Engineer: The target is a UPF0033 domain-containing protein: MKTVELDATGLKCPLPVLKARKALKGLAPGDRLDIRATDPGSPADIRAFCETFGHSLEASEPESGVFLFQILKG

The starting nanobody is: EVQLVESGGGLVQPGGSLRLSCAASGYTSSIPYMGWYRQAPGKGREFVAAIIFGRILYYADSVKGRFTISRDNSKNTVYLQMNSLRAEDTAVYYCAAINEDDLDSRYWGQGTQVTVSS

The predicted pose of the binder on its target:
């Protein structure tokens, strides 16, 4: 299992989800992407993306305005 | 280089409908983001609607329920169906795209004028 980190803080919609998809293309099923973002729209964007493309998502409550999304590639 | 060509603008009465089209060409990879922005005279360019990954739809609050974005992936063409048009919708409408090869750059069309007036 490989875990990749992606810093999308400071980026606005649609950049966090676009970068997440690009990073996941380089991963195998069962690998994990941990993405941080600050755009208030990111939770909905990332959730919709994961549901649409069959990835598992664990989202944390924001700390200091930073969301953490843990995506398991399906 | 990605090139975007808008069409479908015009003059329409309040309550009327228009359908905008934007055809993309000159791309060498996928275009994960296509959308519409608009700019009224003396205002900044504002977001209207977008389709991401050909499947996920977003709308500005001011147009929800009235505008519908769609995409024909076989032609890389995005559409904006605009219903129940109001004077406040008067603007130049621009197509925008983000190419997968350069996520930090946004490409723009030349714009199409939409005028809602009696």
């Amino acid at each position: 299992m490989k875990t990749v980190e992606l810093d999308a803080t400071g980026l606005k919609c649609p950049l966090p989800v676009l970068k997440a998809r690009k990073a996941l293309k380089g991963l195998a099923p069962g690998d994990r992407l941990d993405i941080r973002a600050t755009d208030p729209g990111s939770p909905a964007d990332i959730r919709a993306f994961c549901e649409t493309f069959g990835h598992s998502l664990e989202a944390s409550e924001p700390e200091s305005g930073v969301f953490l999304f843990q995506i398991l590639k399906g | 280089e990605v090139q975007l060509v808008e069409s479908g603008g015009g003059l329409v009465q309040p309550g009327g409908s228009l359908r905008l089209s934007c055809a993309a060409s000159g791309y060498t990879s996928s275009i994960p983001y296509m959308g519409w922005y608009r700019q009224a005279p003396g205002k900044g360019r504002e977001f209207v609607a977008a389709i991401i990954f050909g499947r996920i739809l977003y709308y500005a609050d001011s147009v929800k329920g009235r505008f519908t974005i769609s995409r024909d992936n076989s032609k890389n063409t995005v559409y904006l169906q605009m219903n129940s048009l109001r004077a406040e919708d008067t603007a130049v409408y621009y197509c925008a795209a983000i190419n997968e090869d350069d996520l930090d750059s946004r490409y723009w069309g030349q714009g199409t004028q939409v005028t809602v007036s009696s």

Analyst: All structures and outcomes here are computed predictions, with no experimental test behind them.

Engineer: What does D101Q in the binder's CDR3 do?

Analyst: Predicted affinity is essentially unchanged, so D101 stays. Aspartate and glutamine both only graze target K22, which suggests the charge here contributes little.

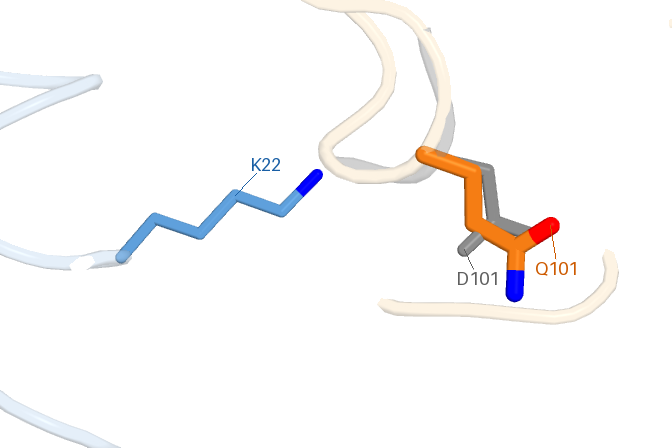
D101Q beside target K22, with the old side chain gray, the new one orange and target residues blue. Only one of the repeated predictions is pictured each time, with dashes for its possible hydrogen bonds; the description keeps to bonds found in a majority of the models.

Engineer: And I56L, in CDR2?

Analyst: It is expected to enhance affinity and becomes the running best. Isoleucine packs against A48 and F49 on a target helix; leucine keeps both and adds target T52. Branching farther from the backbone probably suits this largely nonpolar patch.

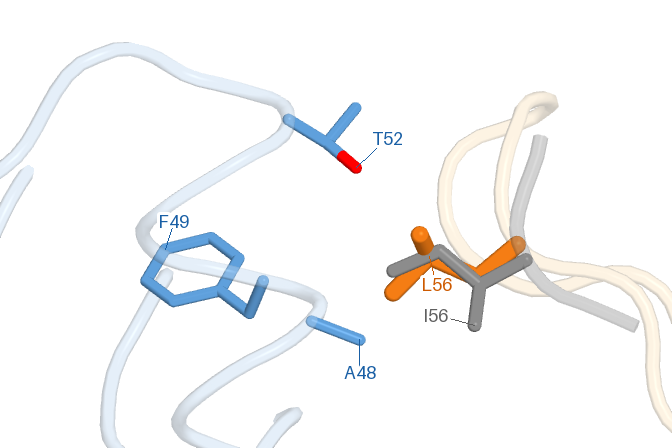
I56L with target A48, F49 and T52.

Engineer: The next step combines I52Q and L56K.

Analyst: Predicted affinity falls sharply, and neither is kept. Binder I52 only brushes target P14 and L18, whereas glutamine hydrogen-bonds to target D45. Lysine, however, gives up leucine's packing and scarcely reaches target A48. Binder Y33 and Y58 also lose packing on target L18 and D45, respectively. The lost nonpolar contact may outweigh the new bond, though the mutations aren't separated.

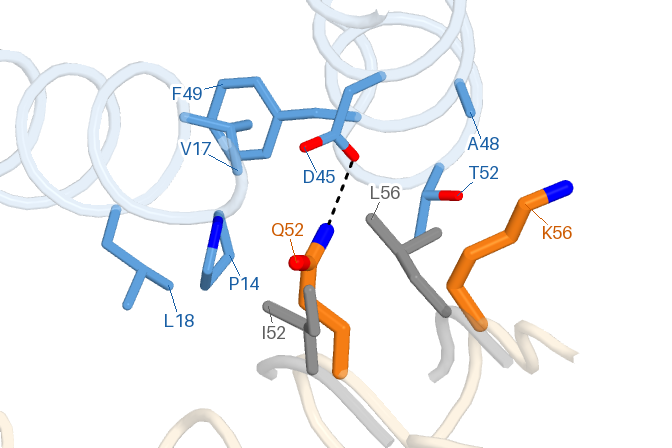
I52Q and L56K with target P14, L18, D45, A48, F49 and T52.

Engineer: What about Y58K, also in CDR2?

Analyst: Predicted affinity rises, and K58 joins L56 in the running best. Tyrosine lies against target D45 and hydrogen-bonds to it; lysine makes a salt bridge instead. Pairing opposite charges plausibly explains the gain, even as binder E100 loses a backbone hydrogen bond to target K22 and packing on K25.

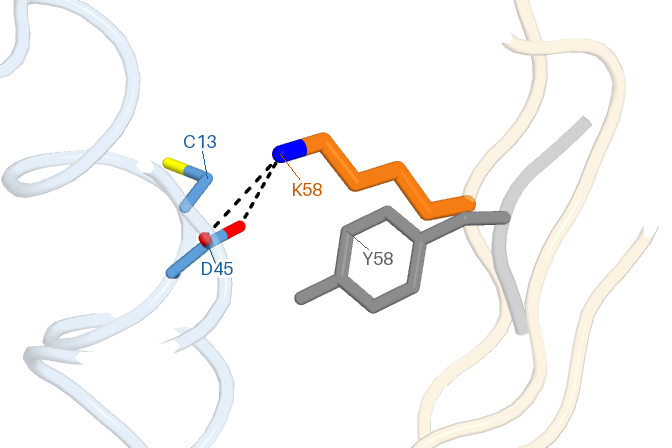
Y58K with target C13 and D45.

Engineer: How do the binder mutations F53L and R55K fare together?

Analyst: They leave predicted affinity about level and aren't carried forward. In CDR2, leucine loses target V17 but holds target L18, R21, F49 and F53. Lysine rests on target T52 and F53 as arginine does. Both preserve the side chain's general character, and new contacts elsewhere, with target C13 and P14, bring no clear benefit.

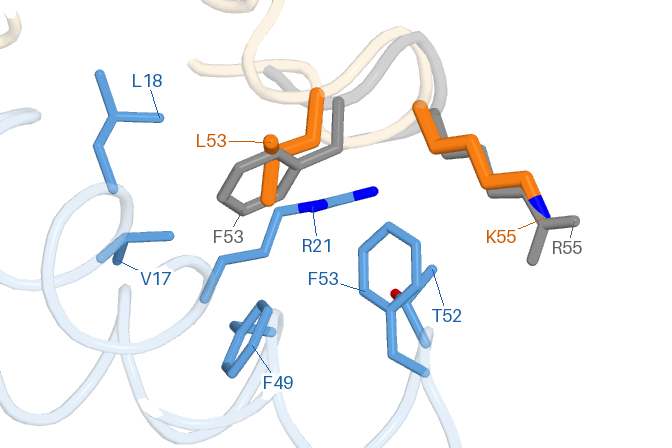
F53L and R55K with target V17, L18, R21, F49, T52 and F53.

Engineer: What happens with Y33E in CDR1 plus I52R?

Analyst: The pair is expected to reduce affinity greatly and is dropped. Arginine gains packing on target P14 and a salt bridge to D45. Glutamate keeps tyrosine's contact with target P14 but loses L18, and binder L56 comes off target A48. Charges may be poorly tolerated beside this nonpolar surface, and target D45 already has a partner in binder K58.

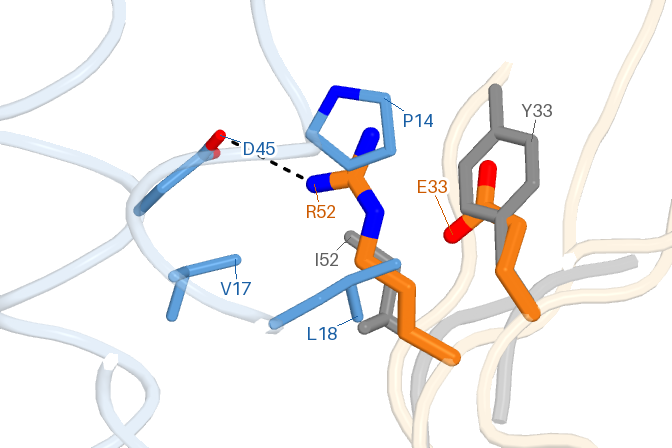
Y33E and I52R with target P14, V17, L18 and D45.

Engineer: Suppose F53L comes with P32V, in CDR1.

Analyst: Predicted affinity rises, so both enter the running best. Valine sits against target L18 as proline does, and leucine again sheds only target V17. Binder I52 now packs on target P14, and binder K58 on target C13. Those gains also appear with F53L and R55K, so the contacts don't explain the improvement, and neither mutation is tested alone.

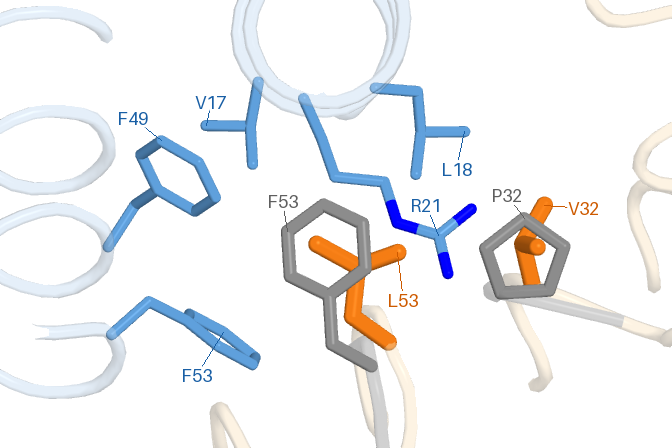
P32V and F53L with target V17, L18, R21, F49 and F53.

Engineer: What does R106W do in CDR3?

Analyst: Expected affinity hardly moves, and R106 stays. Arginine skims target C13 and P14, while tryptophan settles against P14. Meanwhile binder D104 loses its salt bridge to target K19, so gain and loss may cancel.

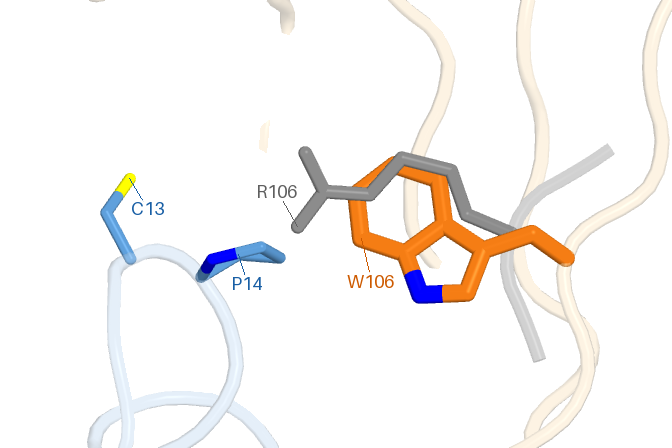
R106W with target C13 and P14.

Engineer: And Y33R together with L103P?

Analyst: Predicted affinity falls steeply, and both are discarded. In the running best, Y33 rests on target P14, and L103 in CDR3 on target L18 and K19. The variant has no reliable pose, so its contacts are unknown. Proline could distort the loop, or arginine could be a poor match for target P14, but both ideas are conjecture.

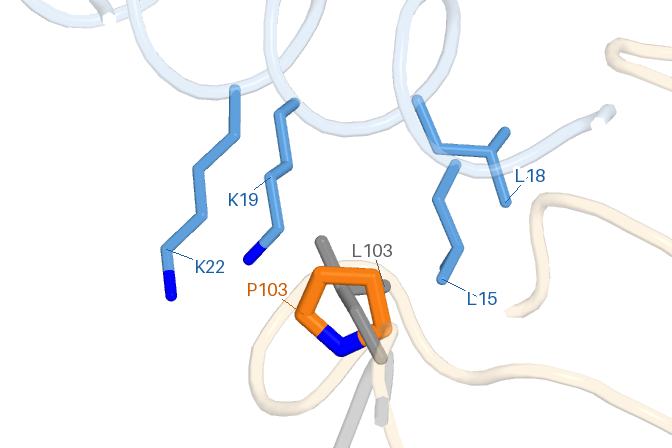
L103P with target L15, L18, K19 and K22.

Engineer: The next step is L56S alone.

Analyst: It is expected to reduce affinity severely, so leucine stays. L56 covers target A48, F49, T52 and F53, whereas serine barely reaches A48. This single mutation suggests that the patch needs nonpolar bulk, which a small polar side chain can't supply.

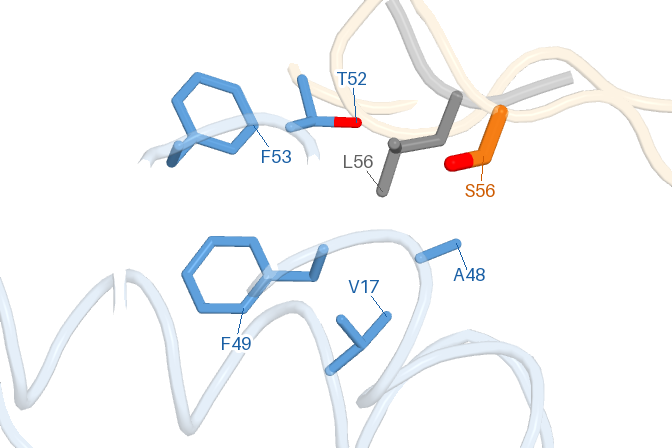
L56S with target A48, F49, T52 and F53.

Engineer: How about L53I in the binder?

Analyst: Predicted affinity falls, and L53 is retained. Both isomers touch target L18, R21, F49 and F53, and binder E100 even regains its backbone hydrogen bond to target K22. The contacts don't account for the drop; branching next to the backbone may fit less comfortably.

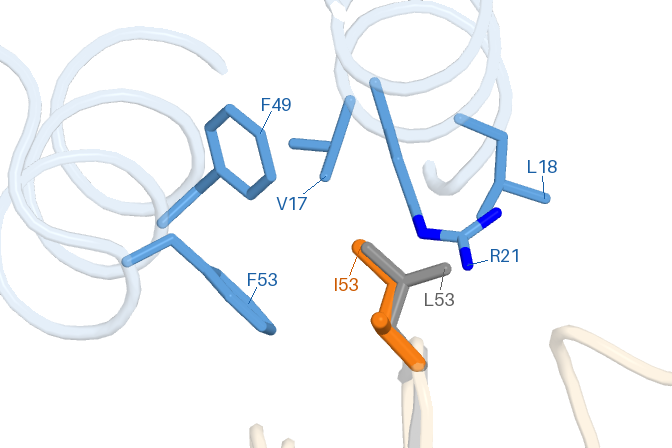
L53I with target L18, R21, F49 and F53.

Engineer: What about M34I in CDR1 with S105K in CDR3?

Analyst: No real change in affinity is predicted, and the running best stands. Neither position makes a lasting contact with the target before or after, which probably explains it.

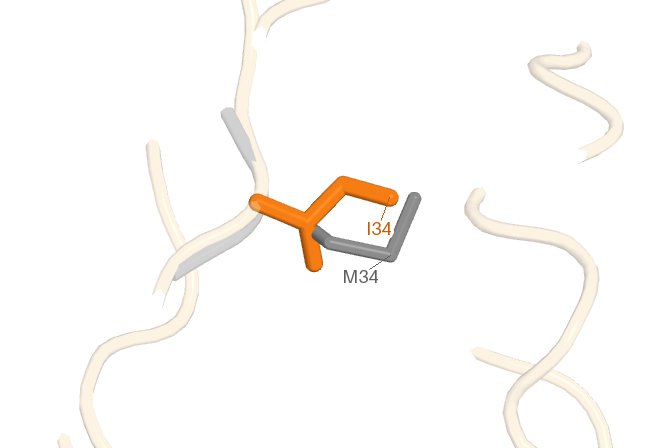
M34I, with no target residue near enough to be drawn.

Engineer: Next, R55P and L56I.

Analyst: Together they are expected to reduce affinity, so neither is adopted. Proline keeps arginine's contacts with target T52 and F53, but isoleucine lets go of those residues and holds only target A48 and F49. That agrees with the earlier preference for leucine, although proline's rigidity or the lost charge could also matter.

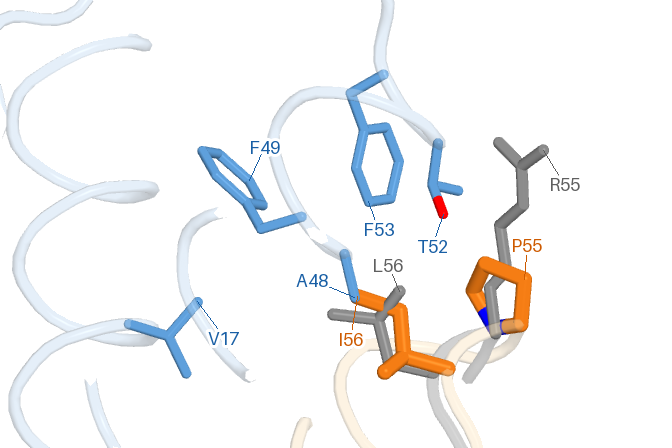
R55P and L56I with target A48, F49, T52 and F53.

Engineer: What does Y33D do by itself?

Analyst: Predicted affinity falls, leaving Y33 in place. Both residues contact target P14, so no lost partner explains it. An aromatic ring probably offers proline a better surface than a small charged group does.

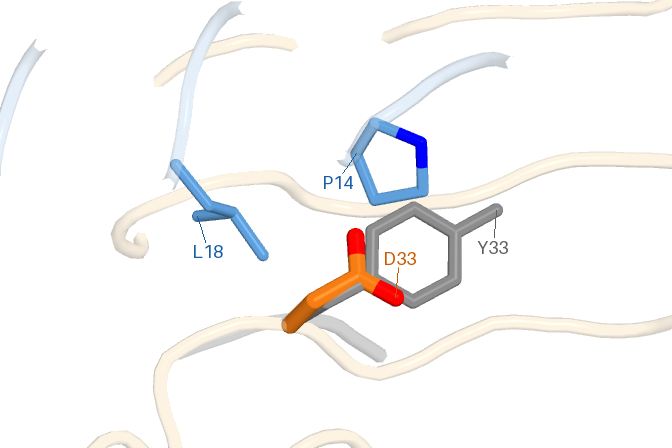
Y33D with target P14 and L18.

Engineer: And R55M?

Analyst: This mutation is expected to reduce affinity and isn't kept. Methionine lies against target T52 and F53 just as arginine does, so the contacts give no reason. Since lysine is tolerated alongside F53L, a long, positively charged side chain may be preferred.

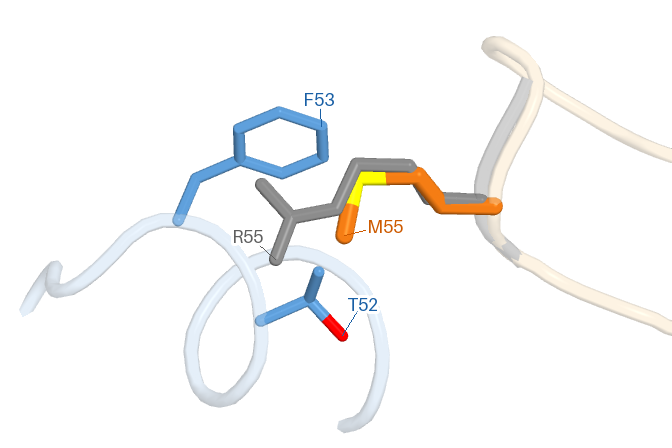
R55M with target T52 and F53.

Engineer: How does L56F fare?

Analyst: Predicted affinity falls a long way, and L56 remains. Phenylalanine meets the same target residues, A48, F49, T52 and F53, which leaves the loss unexplained. Its larger, flat ring may fit poorly, implying that shape matters here as well as hydrophobicity.

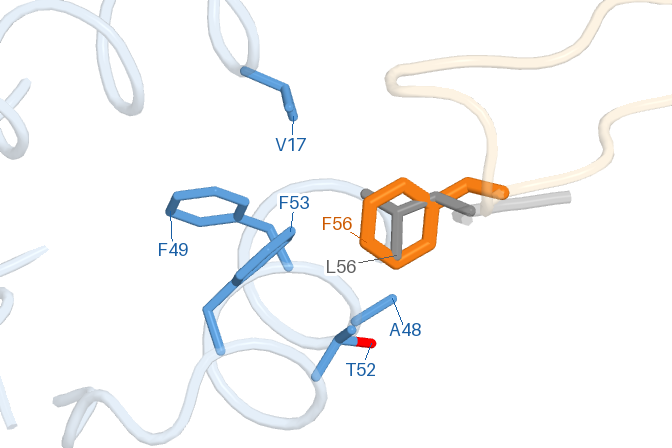
L56F with target A48, F49, T52 and F53.

Engineer: What about R55F with E100W in CDR3?

Analyst: Predicted affinity falls, and both are set aside. Phenylalanine adds target A48 to arginine's contacts. Tryptophan trades glutamate's salt bridges with target R21 and K25 for packing on R21, K22 and K25 and a backbone hydrogen bond to K22. Binder L56 gains target D45 but loses F49 and T52, while binder L53 loses target F53. Either the missing charge pairs or the disturbed CDR2 packing could be responsible.

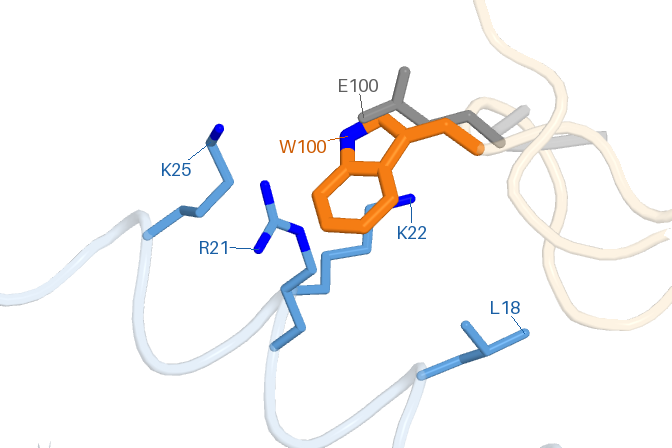
E100W with target L18, R21, K22 and K25.

Engineer: Which design is best overall?

Analyst: The one carrying P32V, F53L, I56L and Y58K. Its predicted affinity is far above that of the start, and its interface is modelled with confidence.

Its sequence is: EVQLVESGGGLVQPGGSLRLSCAASGYTSSIVYMGWYRQAPGKGREFVAAIILGRLLKYADSVKGRFTISRDNSKNTVYLQMNSLRAEDTAVYYCAAINEDDLDSRYWGQGTQVTVSS

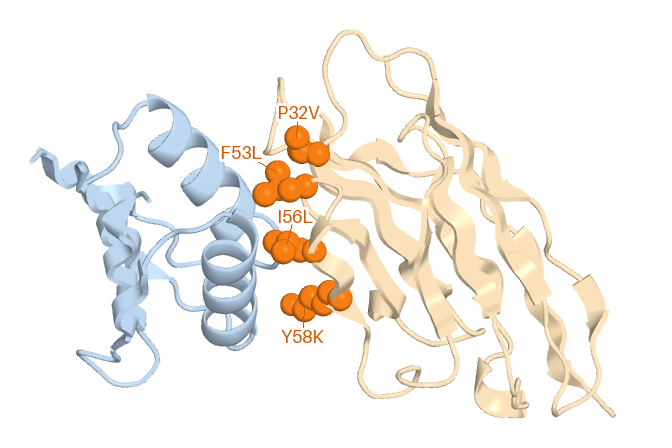
The whole final complex, with the target pale blue, the binder pale orange and the side chains that differ from the start as orange spheres.

Engineer: So what does this target want from a binder?

Analyst: The predictions favor a closely fitted nonpolar center with complementary charges around it. In CDR2, that means L56 against target A48, F49, T52 and F53, and L53 against target L18, R21, F49 and F53, with a long, positive side chain at binder position 55. Binder V32, Y33, I52, I98 and L103 supply nonpolar or aromatic cover for target P14 and L18. For charge, binder K58 pairs with target D45, binder E100 with target R21 and K25, and binder D104 with target K19. The roles of I98 and D104 rest on modelled contacts alone.

The predictions disfavor serine, phenylalanine or isoleucine at binder position 56, isoleucine at 53, methionine at 55 and aspartate at 33. With less certainty, because the mutations come in pairs, they also argue against other charges at 33, polar residues at 52, lysine at 56, tryptophan at 100 and proline at 103. An added hydrogen bond or salt bridge is not expected to enhance affinity when it comes at the cost of the central packing.